# Substitutions in a minibinder against a SHOCT domain-containing protein

The target, a SHOCT domain-containing protein from Actinomycetes: MTGFLGKWLKMPTLGERLRAQGVRDDLVRAAERTAFGRQTDRELPRLAELLTDQEVVIQLVEGRWNKKMGLFALTSRRVLFVPGGDAPYGAEVPLTEVVSVESGKAKGMGTVEVRTESSRLQVDQILGTQADTFAANTRAAMTPAGDGPAVYRDPLQELAELRALHAAGAVSDEEFAQRKIRLMDEI

The starting 63-residue binder: MSEAFRRFLEELEAVSDEELGEYLSEEDRKLGRRIIKAAVKRGNPRDIDRMRRVMRELVRMSQ

A model of the two together, with the target as the first chain:
């Protein structure tokens, strides 16, 4: 009989569920990089429906806008917020309309404020340093030939790559053991 | 936190060394225990999802 560990290991991951639903790869990859979330079951499919073929998802964070938790996304064309619950739309700002993007902290949590000439979009309750990277990536995306977005480092992806390299013989047993310990300390 | 999710975390934390041994080498059991403890400590569904991915990689490696 399969014990609890075996049952847990068989449960599909978020990425597996999203790919099985046919969700576009850029959104799946962005969702897999998002560190923490309470609820994505309705917001992710709704976000996927709002995206066009003329844009690429760059970054996704969880946050709060207008007192509702949801998903705050940066694409190559815009930032947008998809709230939880029944609301059909949250907020959207085309990158061409953005005047400034600032990150900060409120009550120990990250904030991002996107300003236009006439309005502002403020998202709070963002975990960790994700607000800073989101703001930096948004500023980079506003410049068509700029440096490109800052890449968030994901220790889980690095661990998987390390194990693949070791299995292929590209990394010695000693190097594998050393790098495994360092990456596990980052988790 | 729902009662069902709390019970899930309790069951996860209660996974024995014998059950870990069914999937992991003796060498990797300490890392497996760390992954379980991290998942329970963080206590939310997205982190459970991430820690499951980490555990799957460790299990693949031990086979």
């Amino acid at each position: 009989m399969t014990g609890f560990l075996g049952k847990w290991l068989k449960m599909p991951t978020l990425g597996e569920r999203l790919r099985a639903q046919g969700v576009r790869d850029d959104l799946v990859r962005a969702a897999e990089r998002t560190a923490f979330g309470r609820q994505t079951d309705r917001e992710l499919p709704r976000l996927a429906e709002l995206l066009t073929d003329q844009e690429v998802v760059i970054q996704l964070v969880e946050g709060r806008w207008n007192k509702k938790m949801g998903l705050f996304a940066l694409t190559s064309r815009r930032v947008l917020f998809v709230p939880g619950g029944d609301a059909p739309y949250g907020a959207e700002v085309p990158l061409t309309e953005v005047v400034s993007v600032e990150s900060g902290k409120a009550k120990g949590m990250g904030t991002v404020e996107v300003r236009t000439e006439s309005s502002r979009l403020q998202v709070d309750q963002i975990l960790g340093t994700q607000a800073d990277t989101f703001a930096a990536n948004t500023r980079a995306a506003m410049t068509p030939a700029g440096d490109g977005p800052a890449v968030y480092r994901d220790p889980l992806q690095e661990l998987a790559e390390l194990r693949a390299l070791h299995a292929a013989g590209a990394v010695s047993d000693e190097e594998f053991a050393q790098r495994k310990i360092r990456l596990m300390d980052e988790i | 936190m729902s009662e069902a999710f709390r019970r899930f975390l309790e069951e996860l934390e209660a996974v024995s060394d014998e059950e870990l041994g069914e999937y992991l080498s003796e060498e990797d059991r300490k890392l497996g225990r760390r992954i379980i403890k991290a998942a329970v400590k963080r206590g939310n569904p997205r982190d459970i999802d991430r820690m499951r991915r980490v555990m799957r990689e460790l299990v693949r490696m031990s086979q």

The site combines the target's hydrophobic N-terminal helix (Phe4, Leu5, Trp8, Leu9), the following stretch from Met11 to Glu16, a patch around Phe36, and the C-terminal region from Leu156 to Ile187. Binder helices 1 and 2 meet the N-terminal helix, helix 3 meets the C-terminal region, and helix 4 spans the site.

All structures and binding changes here are computed predictions, not laboratory measurements. Each mutant is compared with the parent, the best design so far. From here on, residues belong to the binder unless marked as the target's.

## Arg46→Phe

What is the expected effect of this substitution on binding?

Result: Little change is expected, and the parent stays.

Arg46, in helix 4, lies against target Leu14, Phe36 and Thr40, whereas phenylalanine reaches only target Phe36. The arginine's charge and wider reach appear dispensable.

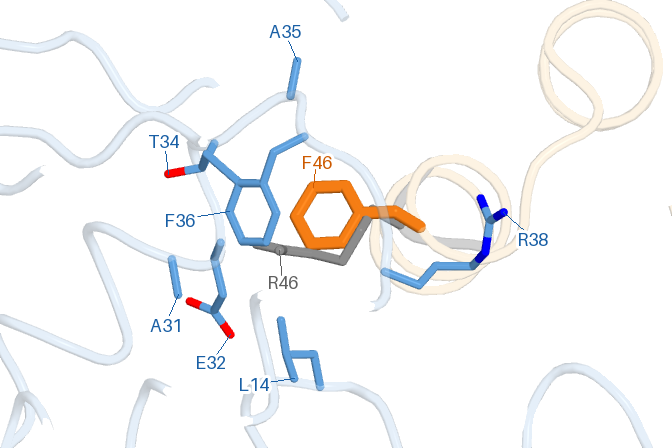
Arg46→Phe near target Leu14 and Phe36, with the old side chain gray, the new one orange and target residues blue. Dashes in these pictures mark polar contacts in a single prediction; only those that persist from model to model count as bonds in the text.

## Val54→Ala

Does this mutant bind more poorly than the parent?

Result: No, it is predicted to bind more strongly and becomes the parent.

Valine in helix 4 touches target Leu156 and Ile187; alanine keeps only the latter. Arg46 also loses its packing with target Leu14, and Arg56 with target Leu9. These losses do not explain the gain, though a smaller side chain may let the helix settle more comfortably.

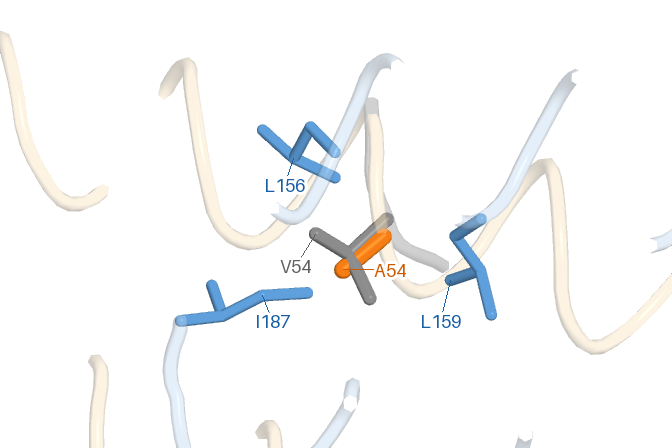
Val54→Ala beside target Leu156, Leu159 and Ile187.

## Val15→Ile + Arg52→Gln

Is this pair harmful or helpful to the complex?

Result: Helpful, by prediction, and both substitutions are carried forward.

In the loop after helix 1, the larger Ile15 adds target Phe4 to valine's contact with target Leu5. In helix 4, Arg52 packs against target Trp8, Leu9 and Met11 and hydrogen-bonds to the backbone of target Met11 and Pro12, but sits near the positive target Arg17. Neutral Gln52 rests on target Trp8 and bonds to the backbone of target Trp8 and Met11. Better packing, reduced repulsion or both may contribute.

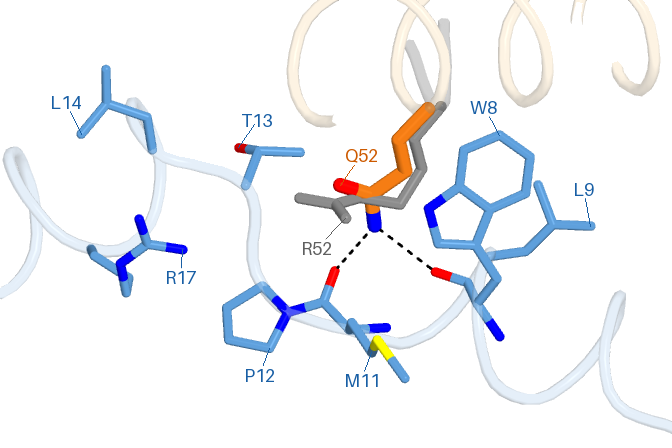
Arg52→Gln among target Trp8, Met11, Pro12 and Arg17.

## Phe5→Leu + Ile35→Val + Ala38→Lys + Met51→Gln

Does this mutant outperform the parent?

Result: Yes, its predicted binding is better, and it becomes the parent.

Position 5, in helix 1, has no lasting target contact before or after. In helix 3, Val35 only grazes target Trp8 and Met184, where isoleucine packs against the methionine. Lys38, unlike alanine, reaches the target and hydrogen-bonds to its backbone at Met184 and Asp185. In helix 4, Gln51 stays against target Trp8 and exchanges packing with target Ile187 for a backbone hydrogen bond. Exposed carbonyls at the target's end plausibly welcome such donors, but no substitution can take sole credit.

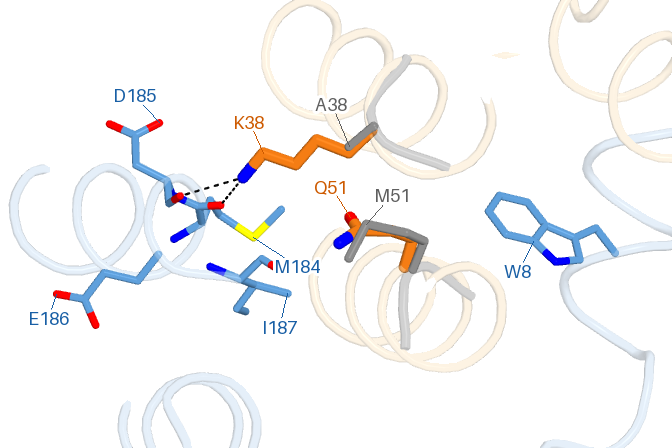
Met51→Gln and Ala38→Lys with target Trp8 and Met184 through Ile187.

## Glu19→Ser + Leu20→Phe + Arg46→Met + Asp49→Ala

How are these substitutions expected to affect binding?

Result: They are expected to diminish it greatly, so the parent stays.

Glu19, in helix 2, hydrogen-bonds to the backbone of target Phe4, Leu5 and Gly6, probably capping the exposed amides at that helix's start. Serine loses these bonds, while Phe20 preserves leucine's contact with target Leu5. Met46 trades arginine's contacts for target Ala35. Ala49, in helix 4, gives up aspartate's packing and backbone bond with target Leu14. The lost hydrogen bonds are a likely cause, though the effects cannot be separated.

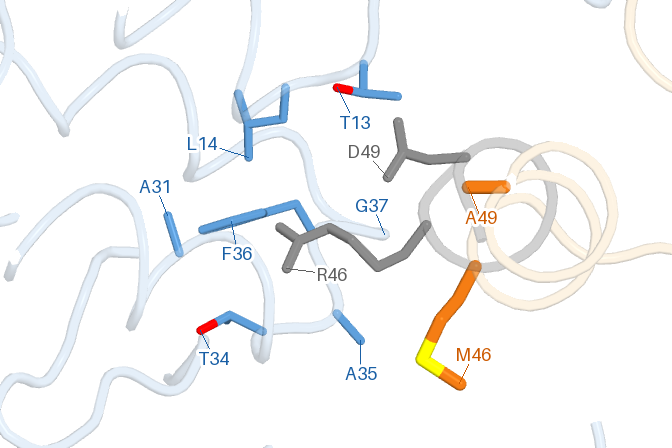
Arg46→Met and Asp49→Ala near target Thr13, Leu14 and Ala35.

## Arg56→Pro

Is this mutant a poorer binder than the parent?

Result: Yes, predicted binding is far weaker, and it is dropped.

Arg56 hydrogen-bonds to the backbone of target Leu9 and Met11 and forms a salt bridge with target Glu16. Proline merely rests against target Leu9. Lacking an amide hydrogen, it may also distort helix 4.

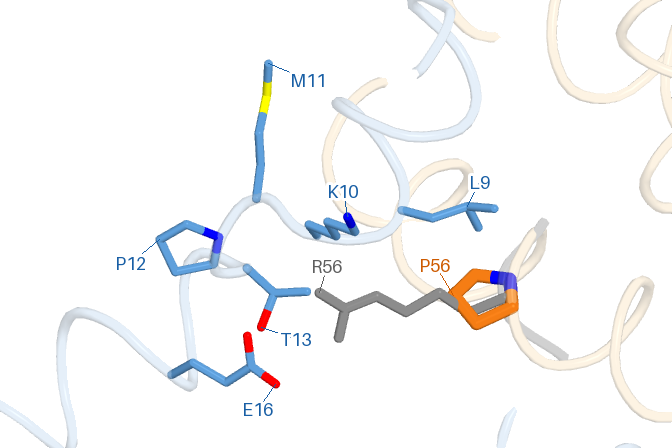
Arg56→Pro beside target Leu9, Met11 and Glu16.

## Ile15→Phe + Glu19→Arg + Tyr23→Glu + Arg46→Tyr

Does this combination help or harm the complex?

Result: It is predicted to harm it and is not kept.

Phe15 retains target Phe4 and Leu5, but Arg19 loses glutamate's backbone bonds. Position 23, in helix 2, keeps target Leu5 and exchanges target Leu9 for Met1, while Tyr46 is left just brushing target Phe36. Arginine should suit the positive end of a helix poorly, although any of these changes could contribute.

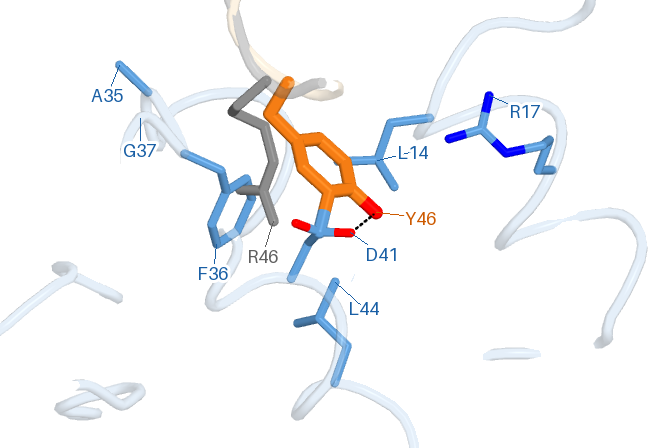
Arg46→Tyr near target Leu14, Ala35 and Phe36.

## Arg53→Lys + Arg56→Glu

Is it fair to say that this mutant outperforms the parent?

Result: No, it underperforms in predicted binding and is set aside.

In helix 4, Arg53 forms a salt bridge with target Glu32; lysine pairs with target Glu16 instead. Glu56 loses arginine's bridge to that same Glu16, along with its backbone bonds. Glutamate cannot donate to carbonyls, which may explain part of the decline.

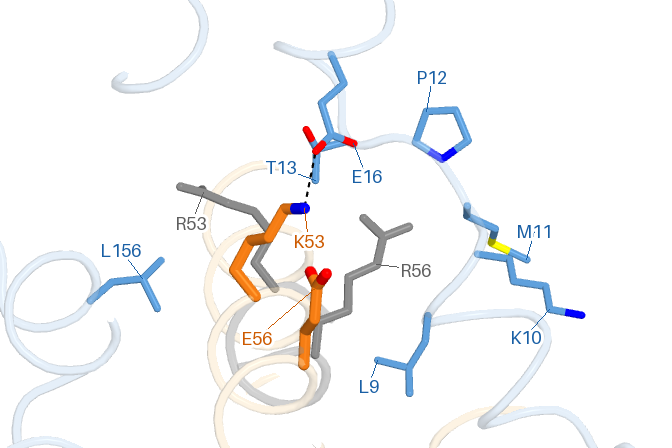
Arg53→Lys and Arg56→Glu with target Leu9, Met11, Glu16 and Leu156.

## Arg53→Glu

What effect on binding is expected from this charge reversal?

Result: Weaker binding is expected, so Arg53 stays.

Glutamate keeps contact with target Leu156 but loses target Thr13 and the salt bridge to target Glu32. This acidic neighborhood seems to prefer a positive partner.

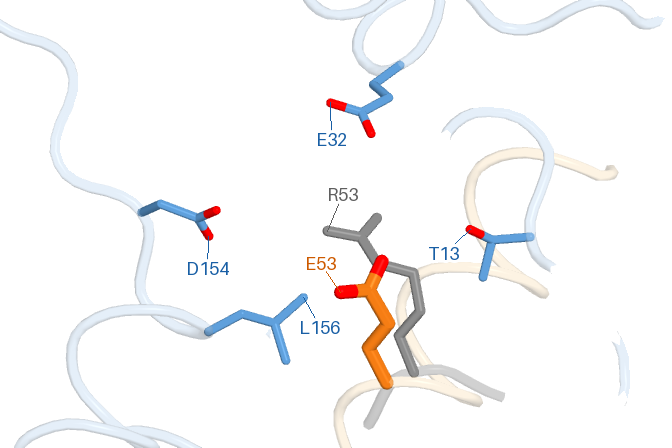
Arg53→Glu among target Thr13, Glu32, Asp154 and Leu156.

## Leu31→Ile + Arg56→Tyr

Does this pair leave binding weaker than the parent's?

Result: Yes, much weaker as modelled, and neither substitution is kept.

Leu31, in helix 3, lies against target Lys180 and Met184; isoleucine retains only the methionine. Tyr56 skims target Leu9 without arginine's backbone bonds or salt bridge. The other replacements of Arg56 point to that loss as a cause, though Ile31 may add to it.

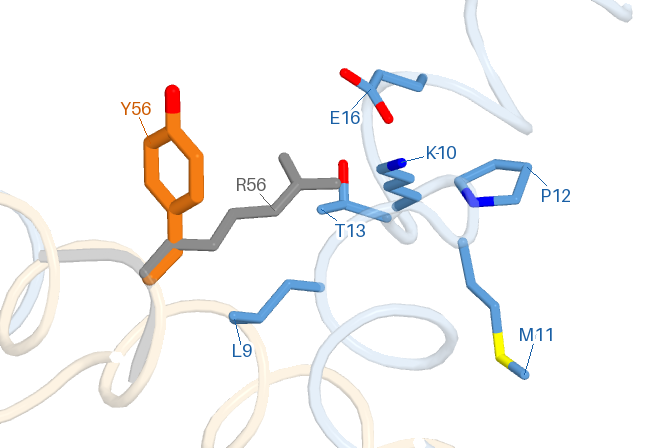
Arg56→Tyr beside target Leu9, Met11 and Glu16.

## Leu58→Glu

Is this substitution harmful or helpful?

Result: Harmful to predicted binding, so the parent stays.

Leu58, in helix 4, makes only glancing contact with target Lys180 and Met184. Glutamate gains a salt bridge to that lysine, but Leu31 loses its packing against both target residues. The new charge pair apparently does not repay the disturbance to a hydrophobic patch.

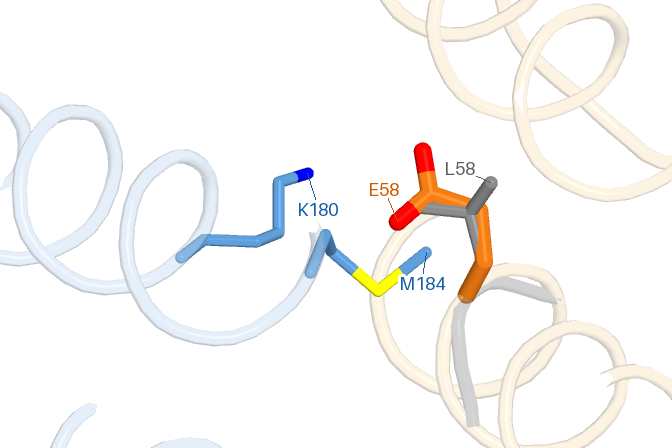
Leu58→Glu with target Lys180 and Met184.

## Arg46→His

Does this mutant bind better than the parent?

Result: No, predicted binding is on par, and the parent is retained.

Arginine touches target Leu14, Phe36 and Thr40 and bonds to the backbone of target Ala31. Histidine instead lies along target Arg33, Thr34 and Ala35, bonding to the threonine's backbone. This patch seems to accept alternative contacts.

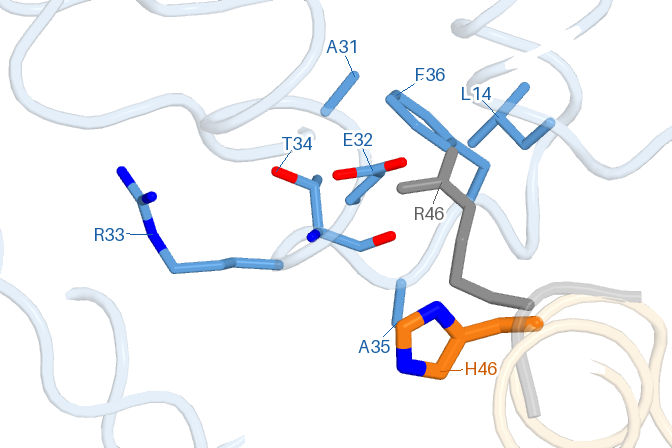
Arg46→His beside target Leu14 and Ala31 through Phe36.

## Gln51→Val

What is this substitution expected to do to binding?

Result: It is expected to diminish binding, and Gln51 stays.

Valine still meets target Trp8, but its side chain cannot hydrogen-bond to target Ile187. Lys38 shifts a backbone bond from target Met184 to Ile187, apparently without compensating. Glutamine's polar tip probably matters, and valine's branching may also suit the helix less well.

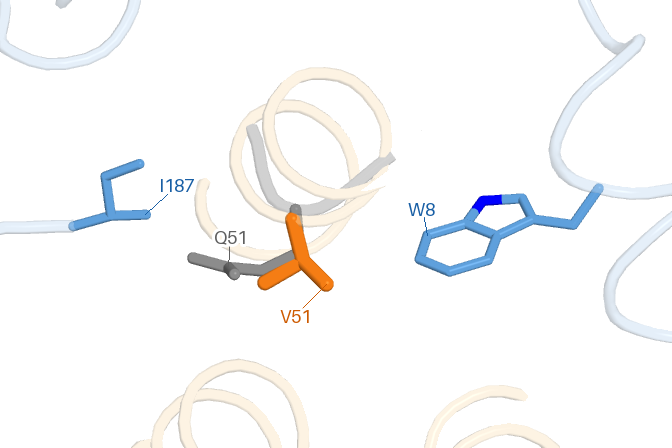
Gln51→Val with target Trp8 and Ile187.

## Arg60→Phe + Met61→Leu

Does this mutant hold the target less tightly than the parent does?

Result: Yes, according to the prediction, so it is dropped.

Near the end of helix 4, Phe60 keeps contact with target Arg163 while removing a like-charge pairing. Leu61 touches the same target residues as methionine: Leu159, Arg163, Phe176 and Lys180. The contacts do not explain the decline.

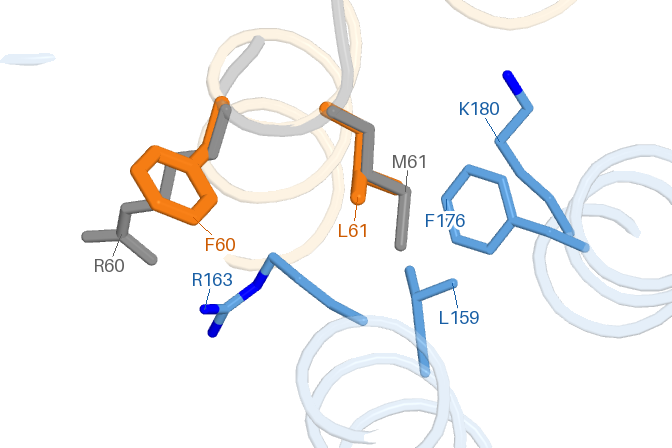
Arg60→Phe and Met61→Leu among target Leu159, Arg163, Phe176 and Lys180.

## Glu19→Arg + Leu31→Tyr

Do these substitutions help or harm the complex?

Result: They harm modelled binding, and the parent stays.

Tyr31 preserves leucine's packing with target Lys180 and Met184. Arg19 only grazes target Leu5 and forfeits glutamate's backbone bonds, making it the likelier cause, though it is not tested alone.

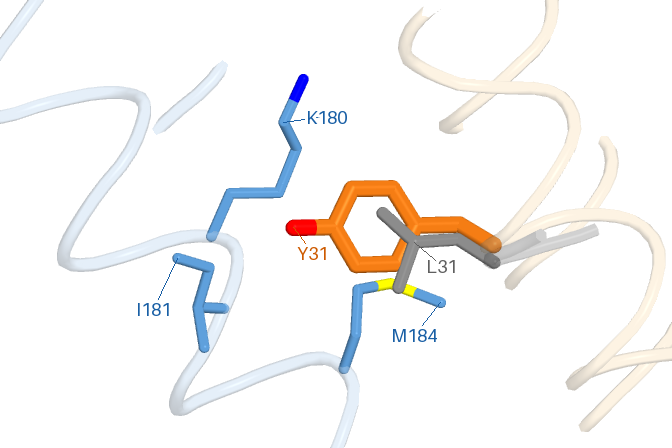
Leu31→Tyr beside target Lys180, Ile181 and Met184.

## Gln52→Val

Can this mutant be said to outperform the parent?

Result: No, it is predicted to underperform, and Gln52 stays.

Valine packs against target Trp8 and Leu9 but loses glutamine's bonds to the backbone of target Trp8 and Met11. Hydrophobic contact appears to be an inadequate replacement.

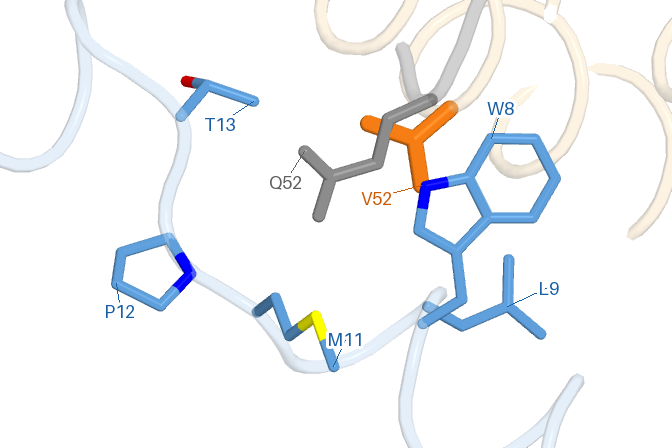
Gln52→Val near target Trp8, Leu9 and Met11.

## Arg53→Asp

What change in binding is expected here?

Result: Binding is expected to weaken, and the parent stays.

Aspartate retains target Leu156, loses target Thr13 and the bridge to target Glu32, and brings negative charge close to target Glu16. As with glutamate, an acid seems mismatched here.

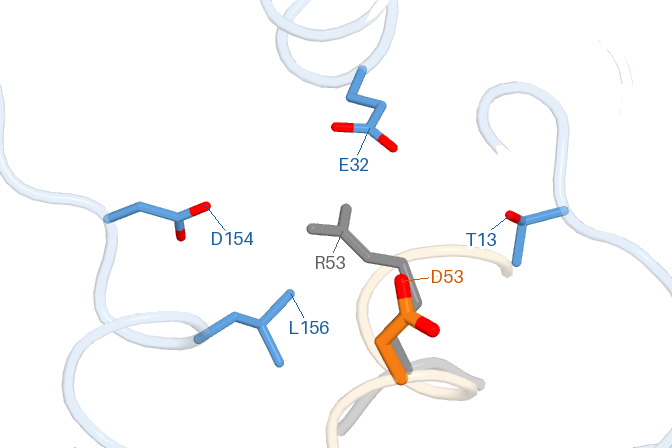
Arg53→Asp among target Thr13, Glu32, Asp154 and Leu156.

## What this target wants from a binder

The best design carries Phe5→Leu + Val15→Ile + Ile35→Val + Ala38→Lys + Met51→Gln + Arg52→Gln + Val54→Ala. It is predicted to bind far better than the start, with a confidently modelled interface.

Its sequence: MSEALRRFLEELEAISDEELGEYLSEEDRKLGRRVIKKAVKRGNPRDIDRQQRAMRELVRMSQ

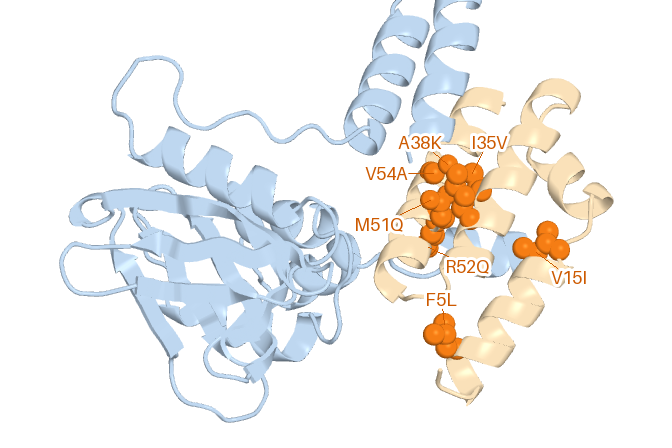
The final complex, with the target pale blue, the binder pale orange and side chains that differ from the start as orange spheres.

The predictions favor polar side chains that reach the target's backbone: Glu19 at the start of its N-terminal helix, Gln52 and Arg56 at that helix's end, and Gln51 at its C-terminus. Lys38 and Asp49 fit this pattern, although they, like Glu19, change only in combinations. Positive Arg53 and Arg56 are favored opposite target Glu32 and Glu16, and small alanine is preferred to valine at position 54.

The favored design also covers the target's N-terminal helix with Phe8, Leu12, Ile15, Tyr23 and Met55, and sets hydrophobic Leu31 and Met61 against its C-terminal region. Position 46 tolerates phenylalanine or histidine without gain.

The predictions argue against replacing Arg56, especially with proline, against acids at 53 or 58, and against valine at 51 or 52. They also suggest caution in giving up Glu19 or buying a salt bridge at the cost of neighboring hydrophobic packing.